The target is dihydroneopterin aldolase.

Target sequence: MSISVGLDDYLVHGIHGFYDREHNKPQPFNISVRVDLSSSAEDGQLGSTVDYAKLQEAIDNVVLHSSPTRLLETMAQRISEQIQDSENVKTVFVRIEKPEAPLPHPGGLPYIEYTWNR

Starting nanobody, numbered sequentially along the chain: QVQLQESGGGLVQPGGSLRLSCAASGSTSNILFMGWYRQAPGKQREQVATINIDGYGYYADSVKGRFTISRDNAKNTVYLQMNSLKPEDTAVYYCNAYYLVSRGDLDESWGQGTQVTVSS

A model of the two together, with the target as the first chain:
Amino acid sequence: MSISVGLDDYLVHGIHGFYDREHNKPQPFNISVRVDLSSSAEDGQLGSTVDYAKLQEAIDNVVLHSSPTRLLETMAQRISEQIQDSENVKTVFVRIEKPEAPLPHPGGLPYIEYTWNR
Amino acid sequence: QVQLQESGGGLVQPGGSLRLSCAASGSTSNILFMGWYRQAPGKQREQVATINIDGYGYYADSVKGRFTISRDNAKNTVYLQMNSLKPEDTAVYYCNAYYLVSRGDLDESWGQGTQVTVSS
């Protein structure tokens, strides 16, 4: 049996970015997380180890409550690390969109997708 | 819908200290970040320090090690402790707050500013 738990399009503001000028004020990050669970560790109580609130908390801890990160990849890795410590977690997928990223020209939606597998 | 009131500015000698305060009122439960910016005559406004809801501070390089931002959530007040002041710290200091509005968007509010003058 395989169960996925997810949180899509969680908009959170934080002070992160590669350029020093990005650390002057908060910017938005739109973050989605999916977690694939196995039933092998705690059969019958899959919802008790990872729930929607814990996904939101992992995102908040990295985006709101931590020192600046330079790269979206690092941000995604840290979010995954908050989640992957539960024994029944098989896969963590993180997508981070950065709509106000400094680009040479207007338009486009920069993003990264990160996948961790046990 | 967040109103900000600064205090604590003044005249101080080089090497001296000041503590700025900024009290927030209105819809304060949604404030995620508060901070201090400064503007010297003829210069652009620059970030000095920002603090998140947990008290983690982000500082401009020019003030690291000399300035400390802190907040008292019970009073909805943020403080900037400014030590080892230099003439180049002379500016109007503005408090700001970033707060959630509906659907996760941020809005911001600014105070009117308080003058800090560092001169012998």

All structures and binding outcomes here are computed predictions rather than measurements.

## Design 1: positions 33 and 98

Q: The binder's Phe33, in CDR1, touches the target's His13, Ile15, Pro26 and Leu64, while its CDR3 Tyr98 rests on Pro26. After Phe33→Trp and Tyr98→Phe, how well is it predicted to bind?

A: Probably less well than before, so the starting design remains the parent. No reliable pose emerges. Tryptophan may be too bulky here, but the lost tyrosine hydroxyl could also matter.

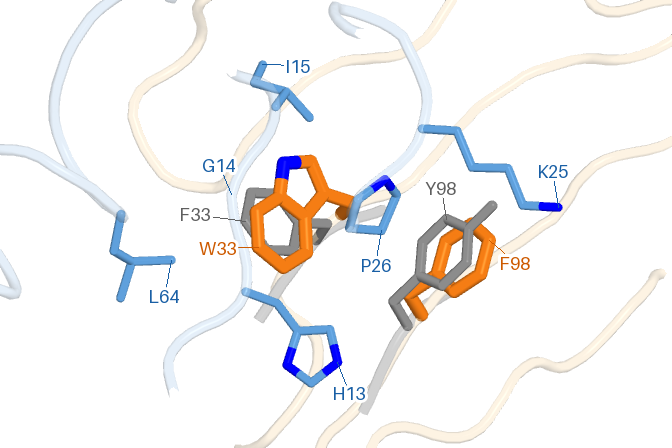
Phe33→Trp and Tyr98→Phe near the target's Ile15, Pro26 and Leu64, with old side chains gray, new ones orange and target residues blue. Dashes in these pictures mark polar contacts in a single prediction; some don't hold up in repeat predictions, and the text doesn't count them.

## Design 2: position 54

Q: Asp54, in CDR2, lies against the target's His65 and hydrogen-bonds to it. Is predicted binding tighter or looser after Asp54→Glu?

A: Neither, really, and the parent stays. The longer acid touches His65 without the hydrogen bond. The binder's Asn52 gains a bond to the target's Ser66 backbone as Tyr58 loses one, so the changes may cancel.

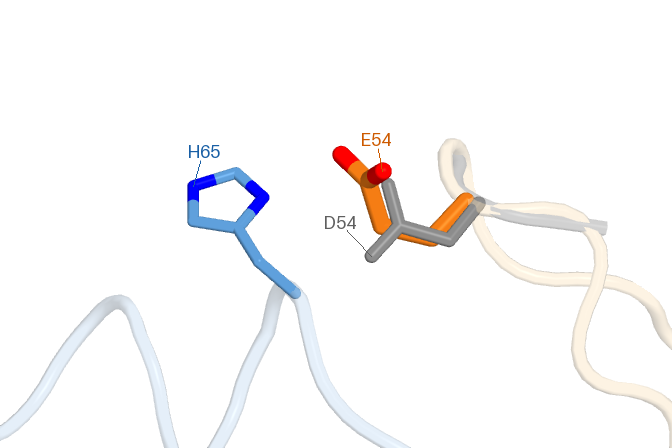
Asp54→Glu beside the target's His65, with the old binder laid onto the new pose.

## Design 3: positions 58, 104 and 106

Q: CDR2's Tyr58 contacts the target's Ile15 and Pro68 and hydrogen-bonds to its Ser66 backbone. In CDR3, Gly104 grazes target residues Leu11 and His13, and Leu106 meets His13 and Pro26. Do Tyr58→His, Gly104→Asn and Leu106→Phe compromise predicted recognition?

A: Yes, recognition is compromised, and the mutations are dropped. The binder cannot be placed with confidence. Histidine may suit the nonpolar Ile15 and Pro68 poorly, though any of the three could be responsible.

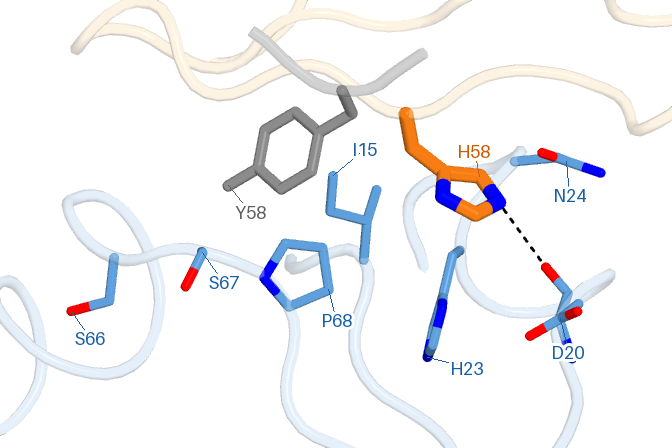
Tyr58→His near the target's Ile15, Ser66 and Pro68.

## Design 4: positions 50 and 98

Q: Thr50, in CDR2, leans on the target's Ile15, and Tyr98 on its Pro26. Is predicted binding better after Thr50→Val and Tyr98→Lys, or not?

A: It's worse, with no dependable pose, and the parent stands. Valine keeps threonine's shape but lacks its hydroxyl. Lysine replaces a ring with a positive charge near the target's Lys25, which is plausibly the costlier change.

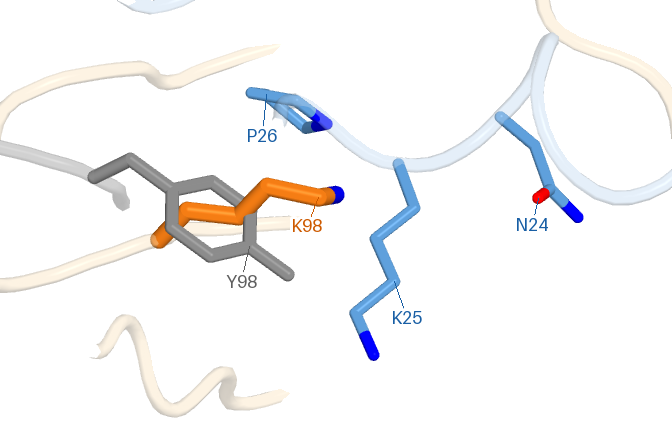
Tyr98→Lys near the target's Asn24, Lys25 and Pro26.

## Design 5: position 56

Q: Tyr56, in CDR2, lies over the target's Ser67 and Pro68. After Tyr56→Ile, how well is the binder expected to bind?

A: Probably better than before, and this becomes the parent. Ile56 settles against the target's Ser66, and the binder's Gly104 backbone gains a hydrogen bond to the target's His13. A compact side chain may let the whole binder sit more snugly.

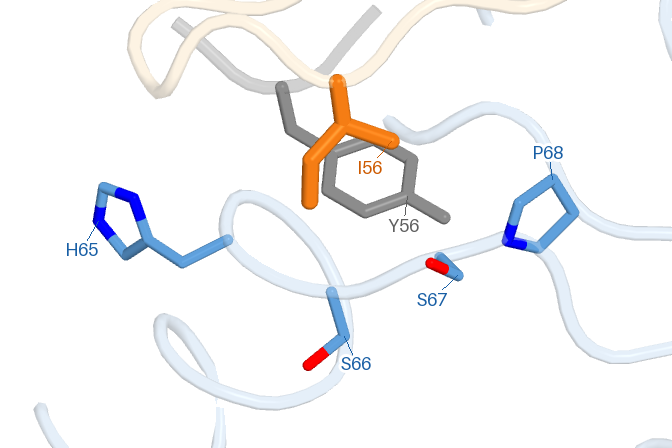
Tyr56→Ile beside the target's Ser66, Ser67 and Pro68.

## Design 6: positions 32, 54 and 58

Q: CDR1's Leu32 touches the target's Leu64, Asp54 bonds to its His65, and Tyr58 spans its Ile15, Ser66 and Pro68. Is modelled binding tighter or looser after Leu32→Asp, Asp54→Ala and Tyr58→Ile?

A: Tighter, and all three pass into the new parent. Asp32 still touches Leu64, Ala54 touches His65, and Ile58 keeps Ile15 and Pro68, though the hydrogen bonds from 54 and 58 vanish. The binder's Phe33 and Asn52 gain contact with the target's Gly14 and His65 respectively, and framework Gln47 bonds to its His23 backbone. Closer fit may outweigh the lost bonds, but no single mutation can take the credit.

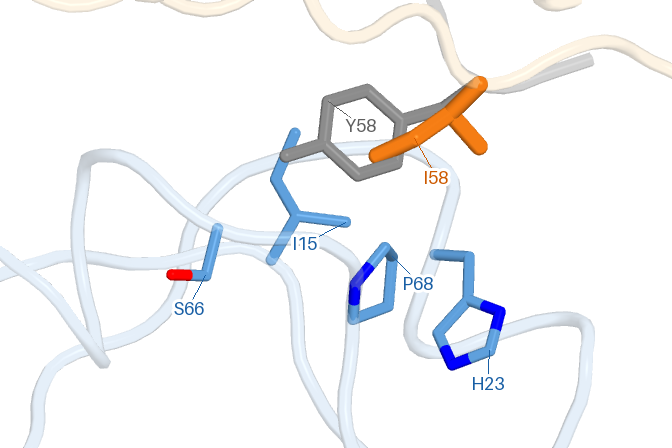
Tyr58→Ile near the target's Ile15, Ser66 and Pro68.

## Design 7: position 33

Q: Phe33 now sits among the target's Gly14, Ile15, Pro26 and Leu64. Does Phe33→Leu compromise predicted recognition?

A: Yes, severely, so phenylalanine stays. Leu33 keeps Ile15 and Pro26 and reaches Asn24, but loses Gly14 and Leu64. The binder's Gln47 and Thr50 gain hydrogen bonds to the target's Asn24, while framework Tyr37 and Gln47 lose theirs to the target backbone, and Thr50 leaves Ile15. Greasiness alone seems insufficient: the broad ring probably bridges these residues and positions its neighbors.

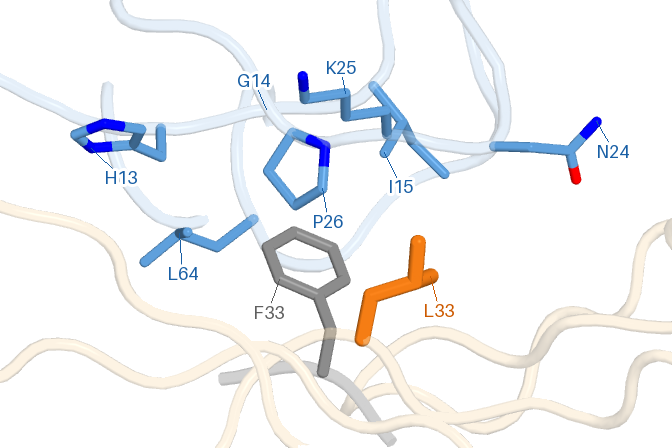
Phe33→Leu among the target's Gly14, Ile15, Asn24, Pro26 and Leu64.

## Design 8: positions 33, 58 and 106

Q: Around Phe33 and its four partners, Ile58 covers the target's Ile15 and Pro68, and Leu106 its His13 and Pro26. Is computed binding better after Phe33→Trp, Ile58→Met and Leu106→Val, or not?

A: It's far worse, and the parent is kept. No trustworthy pose is found. Both designs with Trp33 lose ground, which suggests crowding, though flexible methionine or shorter valine could also loosen the fit.

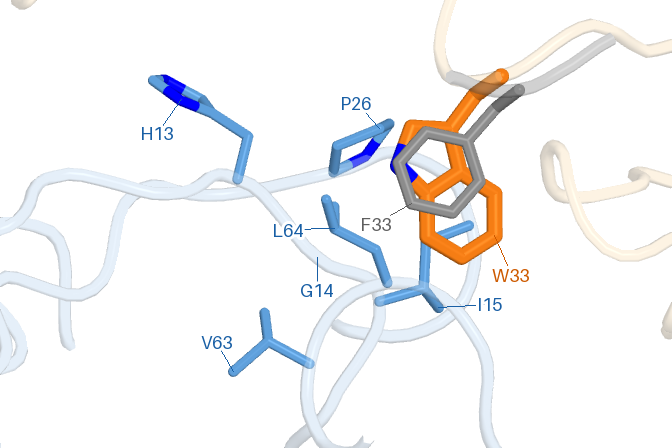
Phe33→Trp near the target's Gly14, Ile15, Pro26 and Leu64.

## Design 9: positions 32, 50 and 56

Q: Asp32 meets the target's Leu64, Thr50 its Ile15, and Ile56 its Ser66 and Ser67. After Asp32→Trp, Thr50→Lys and Ile56→Val, how well is the binder predicted to bind?

A: Probably much less well, so none is retained. The pose is too uncertain to read. A long, charged lysine against Ile15 is one suspect, and tryptophan's bulk another.

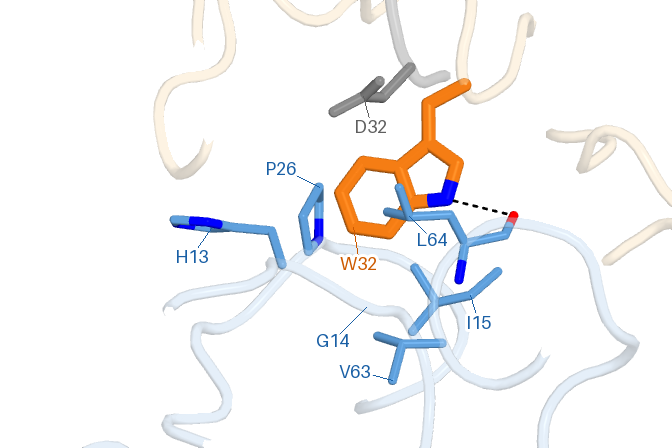
Asp32→Trp near the target's Val63 and Leu64.

## Design 10: position 103

Q: Arg103, in CDR3, makes no lasting contact with the target. Is expected binding tighter or looser after Arg103→Gly?

A: Neither, really, and the parent is unchanged. Glycine makes no steady contact either, and the binder's Asn52 slips off the target's His65. The arginine apparently contributes little.

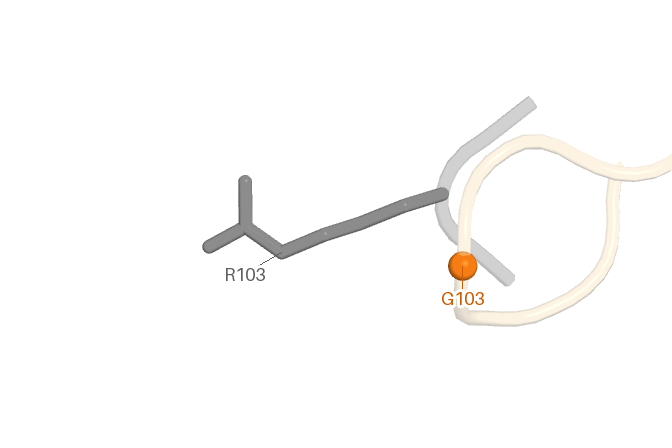
Arg103→Gly, with no target residue close enough to draw.

## Design 11: positions 33, 52 and 98

Q: Phe33 bridges four target residues, and Tyr98 rests on the target's Pro26. CDR2's Asn52 touches the target's Leu64 and His65 and bonds to the backbone of Leu64 and Ser66. Do Phe33→Thr, Asn52→Gly and Tyr98→Phe compromise modelled recognition?

A: Yes, recognition is compromised, and the parent holds. The pose shifts: Thr33 keeps only Pro26, Gly52 just brushes Ile15, and Phe98 meets Lys25 and Pro26. As with Leu33, Tyr37 and Gln47 lose bonds to the target backbone. Removing both the ring and the amide probably unseats the binder.

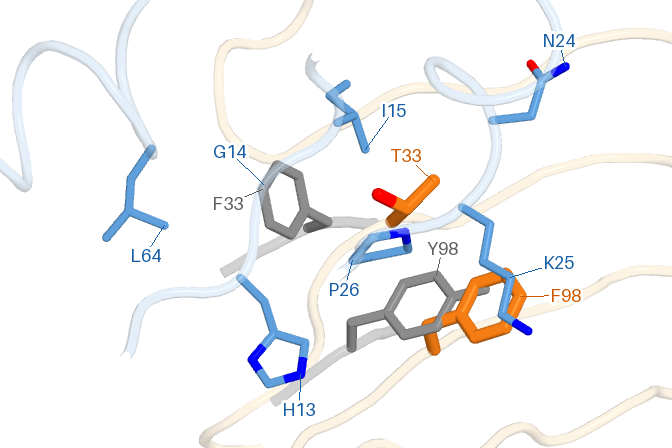
Phe33→Thr and Tyr98→Phe near the target's Ile15, Lys25, Pro26 and Leu64.

## Design 12: positions 58 and 98

Q: Ile58 touches the target's Ile15 and Pro68, and Tyr98 its Pro26. Is predicted binding better after Ile58→Tyr and Tyr98→Trp, or not?

A: It's much worse, and both are discarded. Tyr58 keeps the same partners without regaining its Ser66 bond, and Trp98 touches Lys25 and Pro26. The binder's Gln47 loses the target's His23, and Asn52 its His65. Both contacts arrived with design 6, so the larger rings may undo that closer fit.

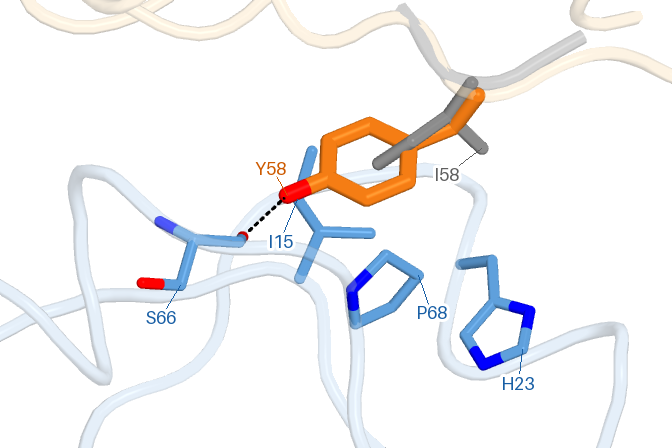
Ile58→Tyr near the target's Ile15, Ser66 and Pro68.

## Design 13: positions 32, 53 and 104

Q: Asp32 contacts the target's Leu64, CDR2's Ile53 lies against its His65, and Gly104 skims its Leu11 and His13. After Asp32→Leu, Ile53→Ser and Gly104→Glu, how well is the binder expected to bind?

A: Probably about as well as before, so the parent stays. Leu32 only grazes Leu64, Ser53 hydrogen-bonds to His65, and Glu104 reaches Leu11, while Gln47 loses its bond to the target's His23. These positions may be tolerant, or gains may offset losses.

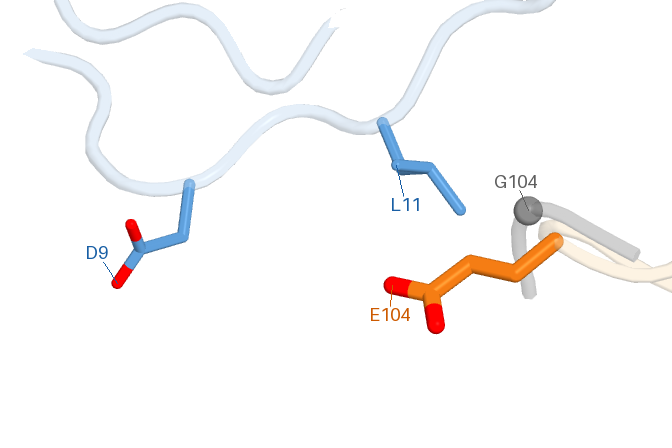
Gly104→Glu near the target's Asp9 and Leu11.

## Design 14: positions 100 and 103

Q: Neither Leu100 nor Arg103, both in CDR3, holds a steady contact with the target. Is computed binding tighter or looser after Leu100→Thr and Arg103→Gly?

A: Tighter, making this the parent. Neither new residue engages the target steadily, so contacts do not explain the gain. Since Arg103→Gly alone changes little, Thr100 probably matters, by itself or with the glycine, perhaps through loop shape.

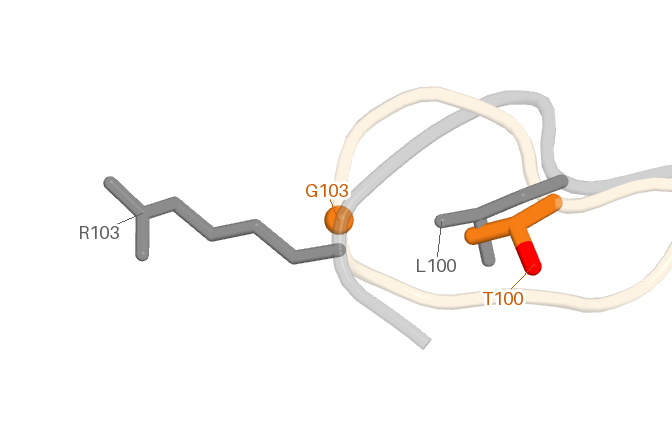
Leu100→Thr and Arg103→Gly, with no target residue near enough to show.

## Design 15: positions 54, 58 and 98

Q: Ala54 touches the target's His65, Ile58 its Ile15 and Pro68, and Tyr98 its Lys25 and Pro26. Do Ala54→Ile, Ile58→Val and Tyr98→Leu compromise predicted recognition?

A: Yes, badly, and the parent remains. No convincing pose forms. All three replacements are hydrophobic, so shape may be the trouble: more bulk at 54, less reach at 58 and no ring at 98.

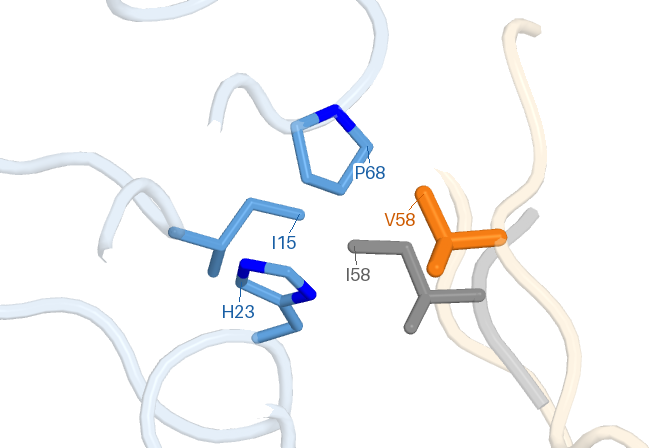
Ile58→Val near the target's Ile15 and Pro68.

## Design 16: positions 32, 33 and 50

Q: Asp32 meets the target's Leu64, Phe33 its Gly14, Ile15, Pro26 and Leu64, and Thr50 its Ile15. Is modelled binding better after Asp32→Tyr, Phe33→Leu and Thr50→Met, or not?

A: It's far worse, with no credible pose, and the parent is kept. Phe33→Leu is very costly alone and could account for this, leaving the other two mutations unjudged.

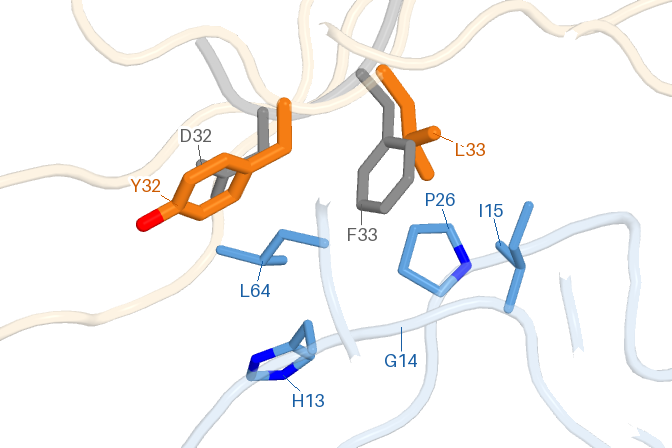
Asp32→Tyr and Phe33→Leu near the target's Gly14, Ile15, Pro26 and Leu64.

## What the predictions favor

Design 14 is the overall best, carrying Leu32→Asp, Asp54→Ala, Tyr56→Ile, Tyr58→Ile, Leu100→Thr and Arg103→Gly. It is predicted to bind far better than the start, with moderate confidence in its interface.

Final sequence: QVQLQESGGGLVQPGGSLRLSCAASGSTSNIDFMGWYRQAPGKQREQVATINIAGIGIYADSVKGRFTISRDNAKNTVYLQMNSLKPEDTAVYYCNAYYTVSGGDLDESWGQGTQVTVSS

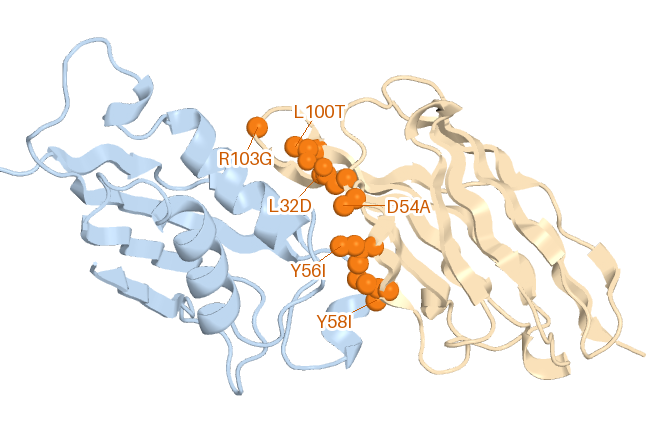
The final complex, with the target pale blue, the binder pale orange and side chains that differ from the start as orange spheres.

The predictions favor a binder that covers the target's nonpolar Ile15, Pro26, Leu64 and Pro68 with well-fitted side chains. Phe33 is central, and leucine is a poor substitute. Tyr98 and Leu106 flank the target's Pro26, and Thr50 meets its Ile15. Every design replacing one of these fares worse, though always with other mutations present.

Along the target's His65 to Pro68 loop, the predictions favor compact side chains: isoleucine at 56 and, less certainly, alanine at 54 and isoleucine at 58. Hydrogen bonds from 54 and 58 appear expendable, whereas the best design keeps those from Tyr37, Gln47 and Asn52 to the target backbone. Away from the contacts, Thr100 with Gly103 is favored.

The changes to avoid are losing the ring at 33 and, on evidence from combined mutations, placing tryptophan at 32, 33 or 98, or lysine at 50 or 98.